# Tuning a nanobody against a Bacteroidota cytochrome c

The target is a Bacteroidota protein annotated as cytochrome c, mono- and diheme variants.

Target sequence, possibly a single domain: MKKIILTGVALSAALSFLAAQTKKPVAGSSVARGKKVYEQYCLTCHQVDGSGVPHLNPPLIKTTFVLGEKPALVQVILKGMQSSVPIDDEYYSNNMPPHNFLKDQEIADVLTYVRNNFGNKAGAVTAAEVKAIRAKN

Starting nanobody, numbered sequentially along the chain: EVQLVESGGGLVQAGGSLRLSCAASGSISRFLYSRWYRQAPGKQRELVASINSRGITKYVDSVKGRFTISRDNAENTLYLQMNSLKPEDTAVYYCWDLLLTYDIEPYWGQGTQVTVSS

Modelled complex:
């Protein structure tokens, strides 16, 4: 009467299952690059869901400009928009400042993101289309 | 250099019809976001009808079912068909467009008089 304790030690497997990756936007994905541009330059006014702020900043959800002609939408980014301009017969008191400091590809990407997010479905915008419109200014 | 010019106004008896036209001159794209306004003597200018770039129309209640806004992209012309005209439709009618040049700049016509006699 007295103990033999022999515990077989199963050594825990090394923690090598980890390094969960953060995802990065796929190279060449205009929507993924456009989301980054949106978060940096647009989100503060237009909000994470594109709803804007009632009476202050317009929504981006299915509006005439967002779903409309690409040249006009590109000019909104390049030149901004005065509060005197109606959007779907509504007025918003904040001006949108110009974003002409953005590169052609950045404007194309953010507009492609906006036109295909928030419940919107519309055609992509290309850097060549942005370049052509910028050249008219 | 862009100008809008209305036509088709005039004198008409109550119950009659008129078709207003608005033509653009100069270097323009198209009528893409357009409105008709009217102003009766001593009144504020009021929105009558609008048509957006997707072809969605809106009307003030007093003209619904009687007036139709339309455009013809081949002719670069905006229209207002006015049926069942009433004396209270008497006004100067103005066309307006926001997207004629893509610069997000409104253009106004000089107006055309519509007079509806009882």
């Amino acid at each position: 009467m007295k103990k033999i304790i022999l515990t077989g030690v199963a050594l825990s497997a090394a923690l090598s299952f980890l390094a969960a990756q953060t995802k990065k936007p796929v190279a060449g994905s205009s929507v993924a690059r456009g989301k980054k541009v949106y978060e940096q330059y647009c989100l503060t006014c237009h909000q994470v869901d594109g709803s804007g702020v009632p009476h202050l900043n317009p929504p981006l959800i299915k509006t005439t400009f967002v779903l409309g002609e690409k040249p006009a939408l590109v000019q909104v980014i390049l030149k901004g928009m005065q509060s005197s301009v109606p959007i779907d017969d509504e007025y918003y008191s904040n001006n949108m400042p110009p974003h002409n400091f953005l590169k052609d590809q950045e404007i194309a990407d953010v507009l492609t993101y906006v036109r295909n997010n928030f419940g919107n479905k519309a055609g992509a915008v290309t850097a060549a289309e942005v370049k052509a419109i910028r050249a008219k200014n | 250099e862009v100008q809008l010019v209305e036509s088709g106004g005039g004198l008409v008896q109550a119950g009659g019809s008129l078709r207003l036209s608005c033509a653009a001159s100069g270097s323009i794209s198209r009528f893409l976001y357009s409105r008709w306004y009217r102003q009766a003597p001593g009144k504020q200018r009021e929105l009558v009808a609008s048509i957006n770039s997707r072809g969605i129309t809106k009307y003030v209640d007093s003209v619904k079912g009687r007036f139709t806004i339309s455009r013809d992209n081949a002719e670069n012309t905006l229209y207002l068909q006015m049926n069942s005209l009433k004396p209270e439709d008497t006004a100067v009618y103005y066309c307006w467009d926001l997207l004629l040049t893509y610069d997000i700049e409104p253009y106004w016509g000089q107006g055309t008089q519509v007079t509806v006699s009882s």

All the structures and binding effects here come from computation, and none has been measured.

## CDR2 and the neighboring loops

In simulations of the complex, the S53Y/R54S mutant is predicted to bind far less favorably than the starting nanobody, our first baseline. The binder's S53 only grazes target T64 and G68, but its R54 hydrogen-bonds to the backbone of target K62 and rests against L67. The mutant cannot be placed reliably. Losing arginine's reach and adding tyrosine's bulk are both plausible causes.

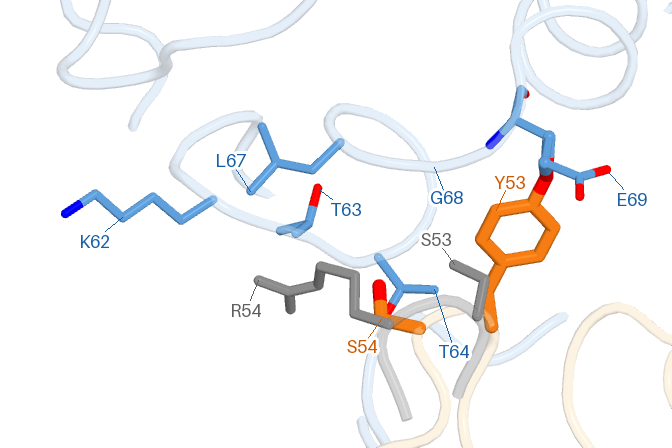
S53Y and R54S near target K62, T64, L67 and G68, with old side chains in gray, new ones in orange and target residues in blue. Here and below, any dashes link polar atoms that lie close in one sampled model; some don't hold up in repeat predictions, and the text doesn't count them.

A quick computational pass on S29Y/Y102R/P106V suggests that it hurts binding. Binder S29 in CDR1 and P106 in CDR3 have no steady partners, while Y102 lies against target E69, P71 and A72. Removing that ring may cost some packing, but the mutant's position is uncertain and no single change can be blamed.

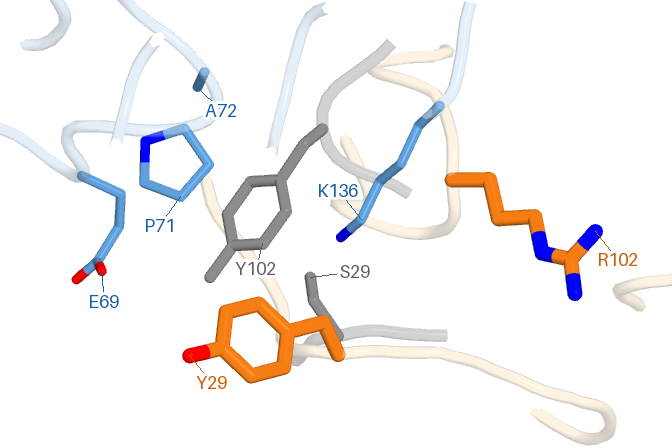
Y102R and S29Y laid onto the baseline pose, with target E69, P71, A72 and K136.

## CDR1 and the target's acidic loop

For Y33V/D103H/I104F, predicted affinity falls far below the baseline. Binder Y33 hydrogen-bonds to target D89 and to the backbone of D88 and D89. In CDR3, D103 hydrogen-bonds to target Q75 and forms a salt bridge with K79, while I104 nestles against target F65, A72 and V76. With all three sites altered, no dependable pose emerges.

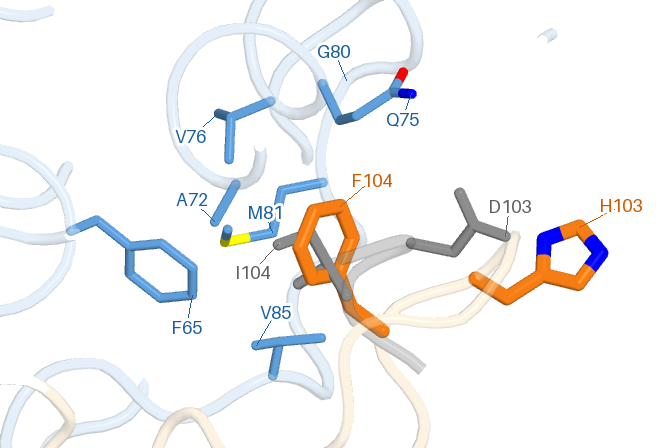
I104F and D103H beside target F65, A72, Q75 and V76.

Modelled with the target, Y33H alone binds much less favorably than the baseline. Histidine is aromatic and can form hydrogen bonds, but it is shorter than tyrosine and may not reproduce the links to target D88 and D89. There is no trustworthy pose to check this against.

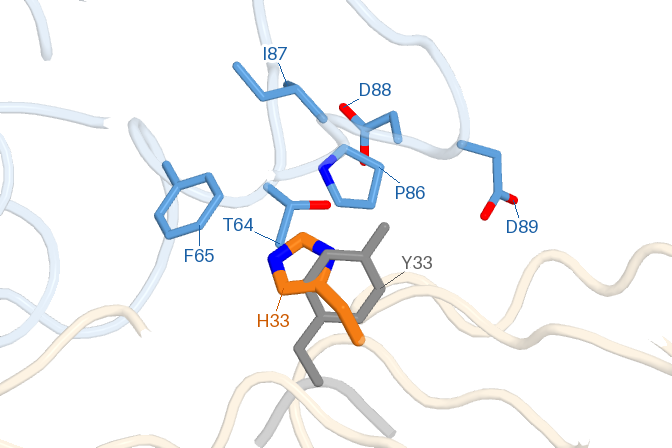
Y33H near target P86, I87, D88 and D89.

A first look at Y33R predicts severe harm to binding. Arginine might seem a natural partner for the target's acidic D88 and D89, which the tyrosine contacts, yet the mutant finds no convincing placement. Opposite charge is apparently not enough here.

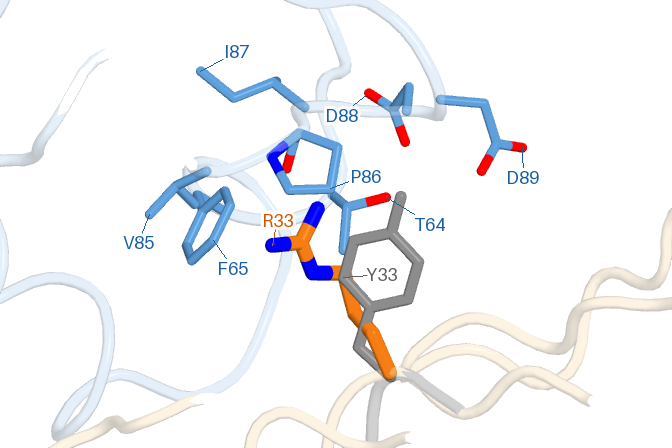
Y33R superimposed on the baseline pose, near target P86, D88 and D89.

## CDR3 along the target's helices and loops

With D103R/I104V/P106V, predicted affinity improves, and this mutant becomes the baseline. Binder R103 gives up the aspartate's polar bonds and leans on target K79. The smaller V104 keeps its hold on target F65, A72 and V76, and V106 reaches target V85, where proline had no steady contact.

The pose also shifts. Binder L32 moves from target E69 to A72, and binder L100 picks up P71 and A72. Meanwhile, binder Y33 loses its bond to the D89 backbone and Y102 leaves target P71. Broader nonpolar packing may outweigh the lost bonds, though the credit belongs to the three changes together.

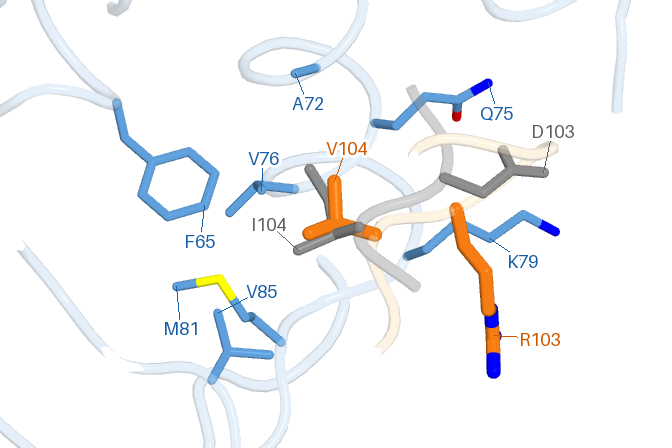
I104V and D103R with target F65, A72, Q75, V76 and K79.

In the simulated complex, W96F is expected to bind far less favorably than the new baseline. Binder W96 sits against P86 in a target loop, a familiar pairing of an aromatic face with a proline ring. The mutant has no clear pose, suggesting that phenylalanine's smaller ring cannot stand in for tryptophan.

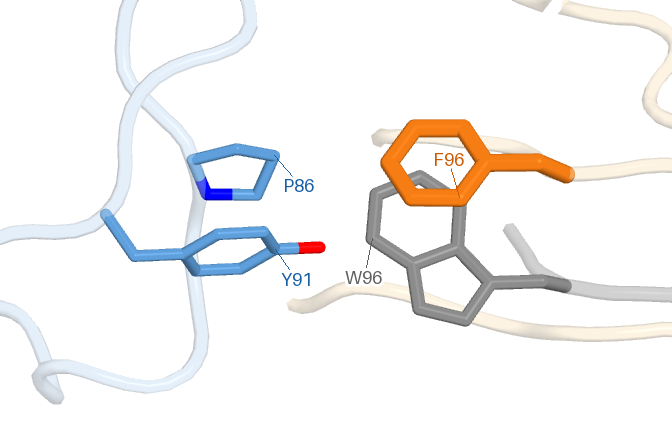
W96F beside target P86 and Y91.

A quick calculation on R30I/Y102R suggests that it helps binding, and both changes are carried forward. Binder R30, which by now forms a salt bridge with target E69, becomes an isoleucine touching both E69 and P71. At binder position 102, a backbone hydrogen bond moves from target Q75 to K79, and the tyrosine's packing against K79 disappears. The added nonpolar contact with P71 may contribute. Y102R was also part of an earlier losing mutant, so its own effect is unresolved.

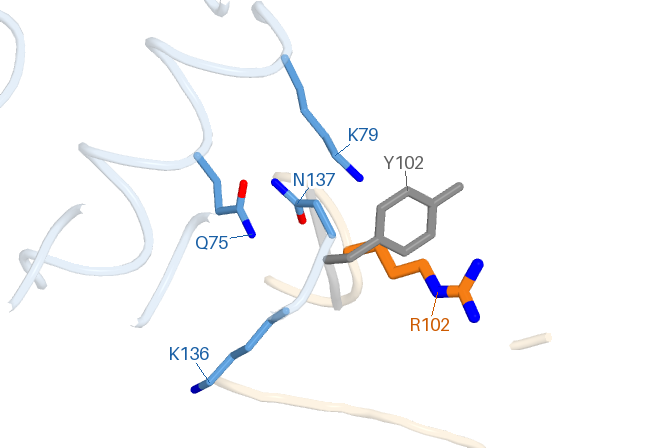
Y102R near target Q75, K79, K136 and N137.

## Around target P86 and D89

For R35S/W96K, computed affinity is greatly diminished. In the baseline, binder R35 forms a salt bridge with target D89 and a hydrogen bond with Y91, while W96 covers target P86. The mutant's placement is unreliable, but serine cannot form that salt bridge and lysine has no flat face to offer the proline.

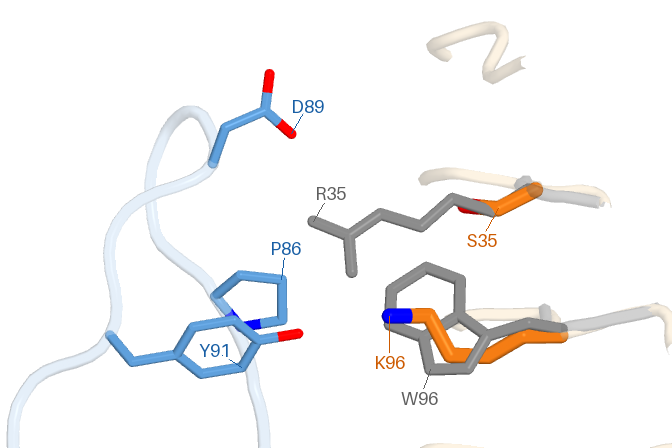
W96K and R35S laid onto the baseline pose, with target P86, D89 and Y91.

Simulations predict that L98R binds much less favorably than the baseline. Binder L98 tucks against target F65 and V85, both hydrophobic. Putting a charge there is probably costly, which would fit the absence of a credible pose.

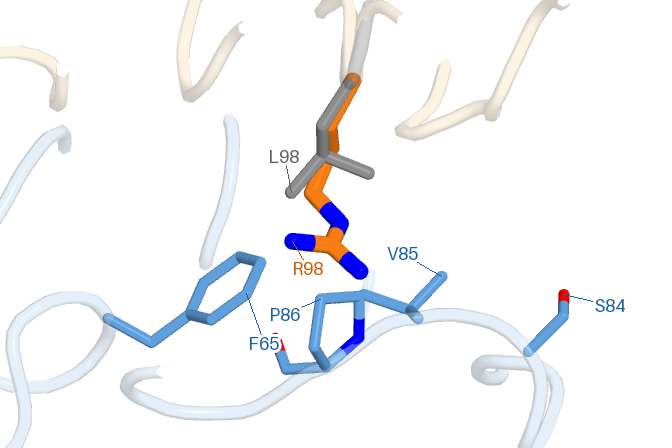
L98R overlaid on the baseline pose, near target F65, S84, V85 and P86.

A pass on Y33H/R102Q/V104M predicts a large loss of binding. Beforehand, binder Y33 hydrogen-bonds to target D89, the R102 backbone bonds to target K79, and V104 meets target F65, A72 and V76. The mutant yields no firm pose. Y33H is a suspect, having fared badly alone, and the longer methionine may also crowd its site.

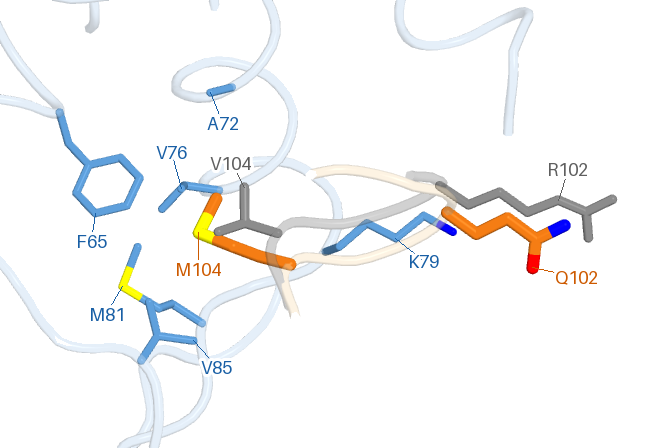
V104M and R102Q with target F65, A72, V76 and K79.

With Y33D, predicted affinity rises, making this mutant the baseline. The contacts do not explain the gain. The binder's aspartate has no steady partner, the tyrosine's bond and packing with target D89 are gone, and binder R35 loses its hydrogen bond to target Y91. Tyrosine's contacts thus look dispensable in this background, so their loss may not be the whole story for valine, histidine and arginine.

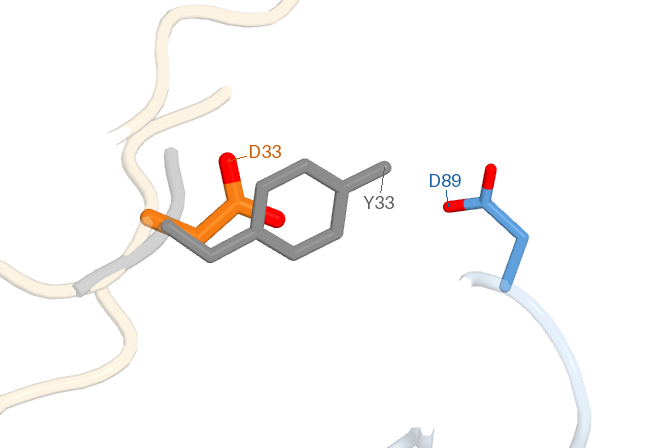
Y33D shown with target D89.

## CDR3 and the surface from target P71 to K79

In the modelled complex, L100D/R102I binds far less favorably than the baseline. Binder L100 lies across target P71, A72 and Q75. Binder R102 now bonds through its backbone to target Q75 and also hydrogen-bonds to the backbone of K136. No reliable pose is found, but aspartate probably suits that largely nonpolar patch poorly, and isoleucine's side chain cannot form hydrogen bonds.

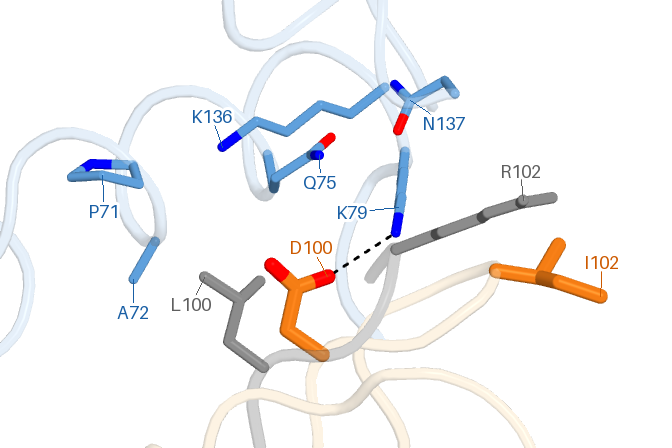
L100D and R102I near target P71, A72, Q75 and K136.

A quick estimate for I30T/R102D/R103G predicts that it hurts binding. Binder D102 gains a salt bridge and a backbone hydrogen bond with target K79, replacing the bonds to Q75 and K136. However, T30 loses the isoleucine's contacts with target E69 and P71, and G103 hardly reaches K79. The new charge pair seems unable to repay those losses.

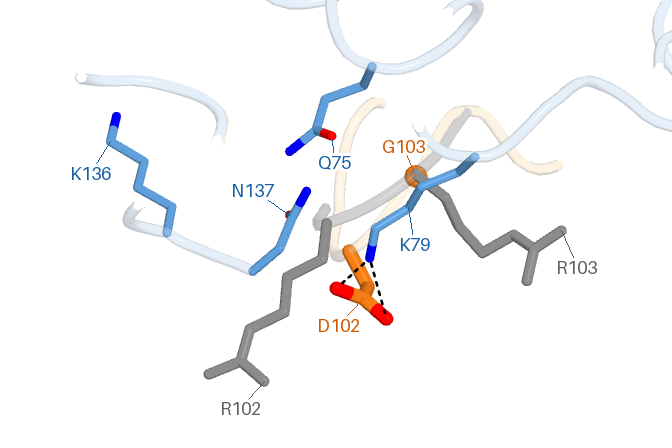
R102D and R103G beside target Q75, K79 and K136.

For V104F/E105Y, expected affinity drops sharply. Binder F104 touches target Q75, V76 and M81, abandoning the valine's contacts with F65 and A72. Binder E105 only brushed target V85, and Y105 finds no lasting partner. Elsewhere, binder I30 and L32 lose target E69, L32 trades A72 for F65, and binder L100 gains K79. The phenylalanine may be too large for the valine's niche, unsettling the contacts around it.

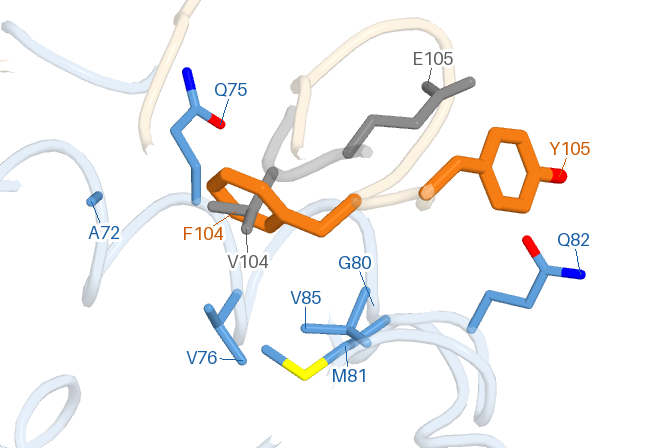
V104F and E105Y with target A72, Q75, V76, M81 and V85.

The I30M/W96L/R102G mutant is predicted to bind less favorably than the baseline. Binder M30 preserves the contacts with target E69 and P71, but L96 loses target P86 and only skims Y91. Binder G102 makes a backbone hydrogen bond to target K79 in place of the bonds to Q75 and K136. Given the W96F result, the missing tryptophan is a likely contributor.

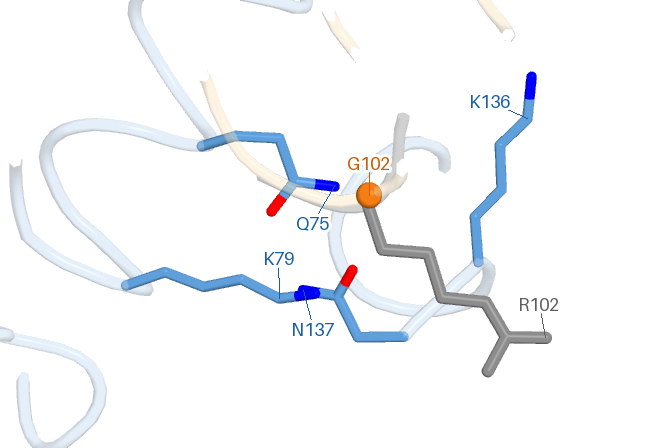
R102G near target Q75, K79, K136 and N137.

## What this target wants from a binder

The best design carries R30I, Y33D, Y102R, D103R, I104V and P106V. It is predicted to bind far better than the starting nanobody, with moderate confidence in the modelled interface.

Final sequence: EVQLVESGGGLVQAGGSLRLSCAASGSISIFLDSRWYRQAPGKQRELVASINSRGITKYVDSVKGRFTISRDNAENTLYLQMNSLKPEDTAVYYCWDLLLTRRVEVYWGQGTQVTVSS

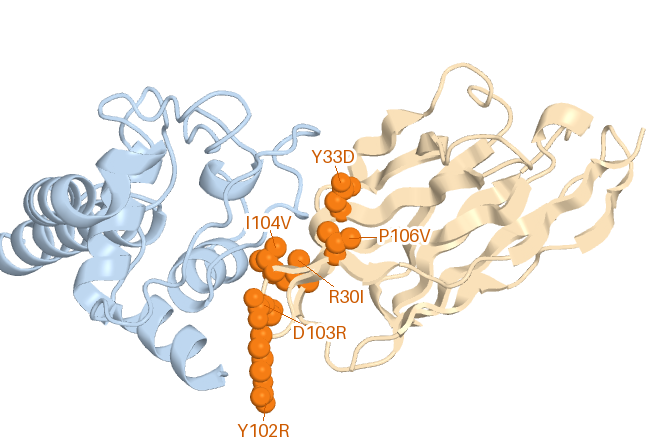
The whole final complex, with the target in pale blue, the binder in pale orange and side chains that differ from the start as orange spheres.

The predictions favor nonpolar side chains spread over the target's helical surface and adjoining loops. On the binder, that means I30 against target E69 and P71, L32 against E69 and A72, L98 against F65 and V85, and L100 against P71, A72 and Q75. They also favor a compact V104 on target F65, A72 and V76, with V106 on V85 and the large ring of W96 on P86.

Polar contacts complete the interface. Binder R35 and K58 form salt bridges with target D89, although K58 was never varied. Binder R102 hydrogen-bonds to target Q75 and K136, and R103 rests on K79. At binder position 33, the predictions favor aspartate in the final background, for reasons the contacts leave open.

The clearest things to avoid, each predicted from a single change, are arginine at binder position 98, phenylalanine at 96, and histidine or arginine at 33. Combined changes also argue, less directly, against a bulky residue at 104, an acid at 100 and the loss of R35.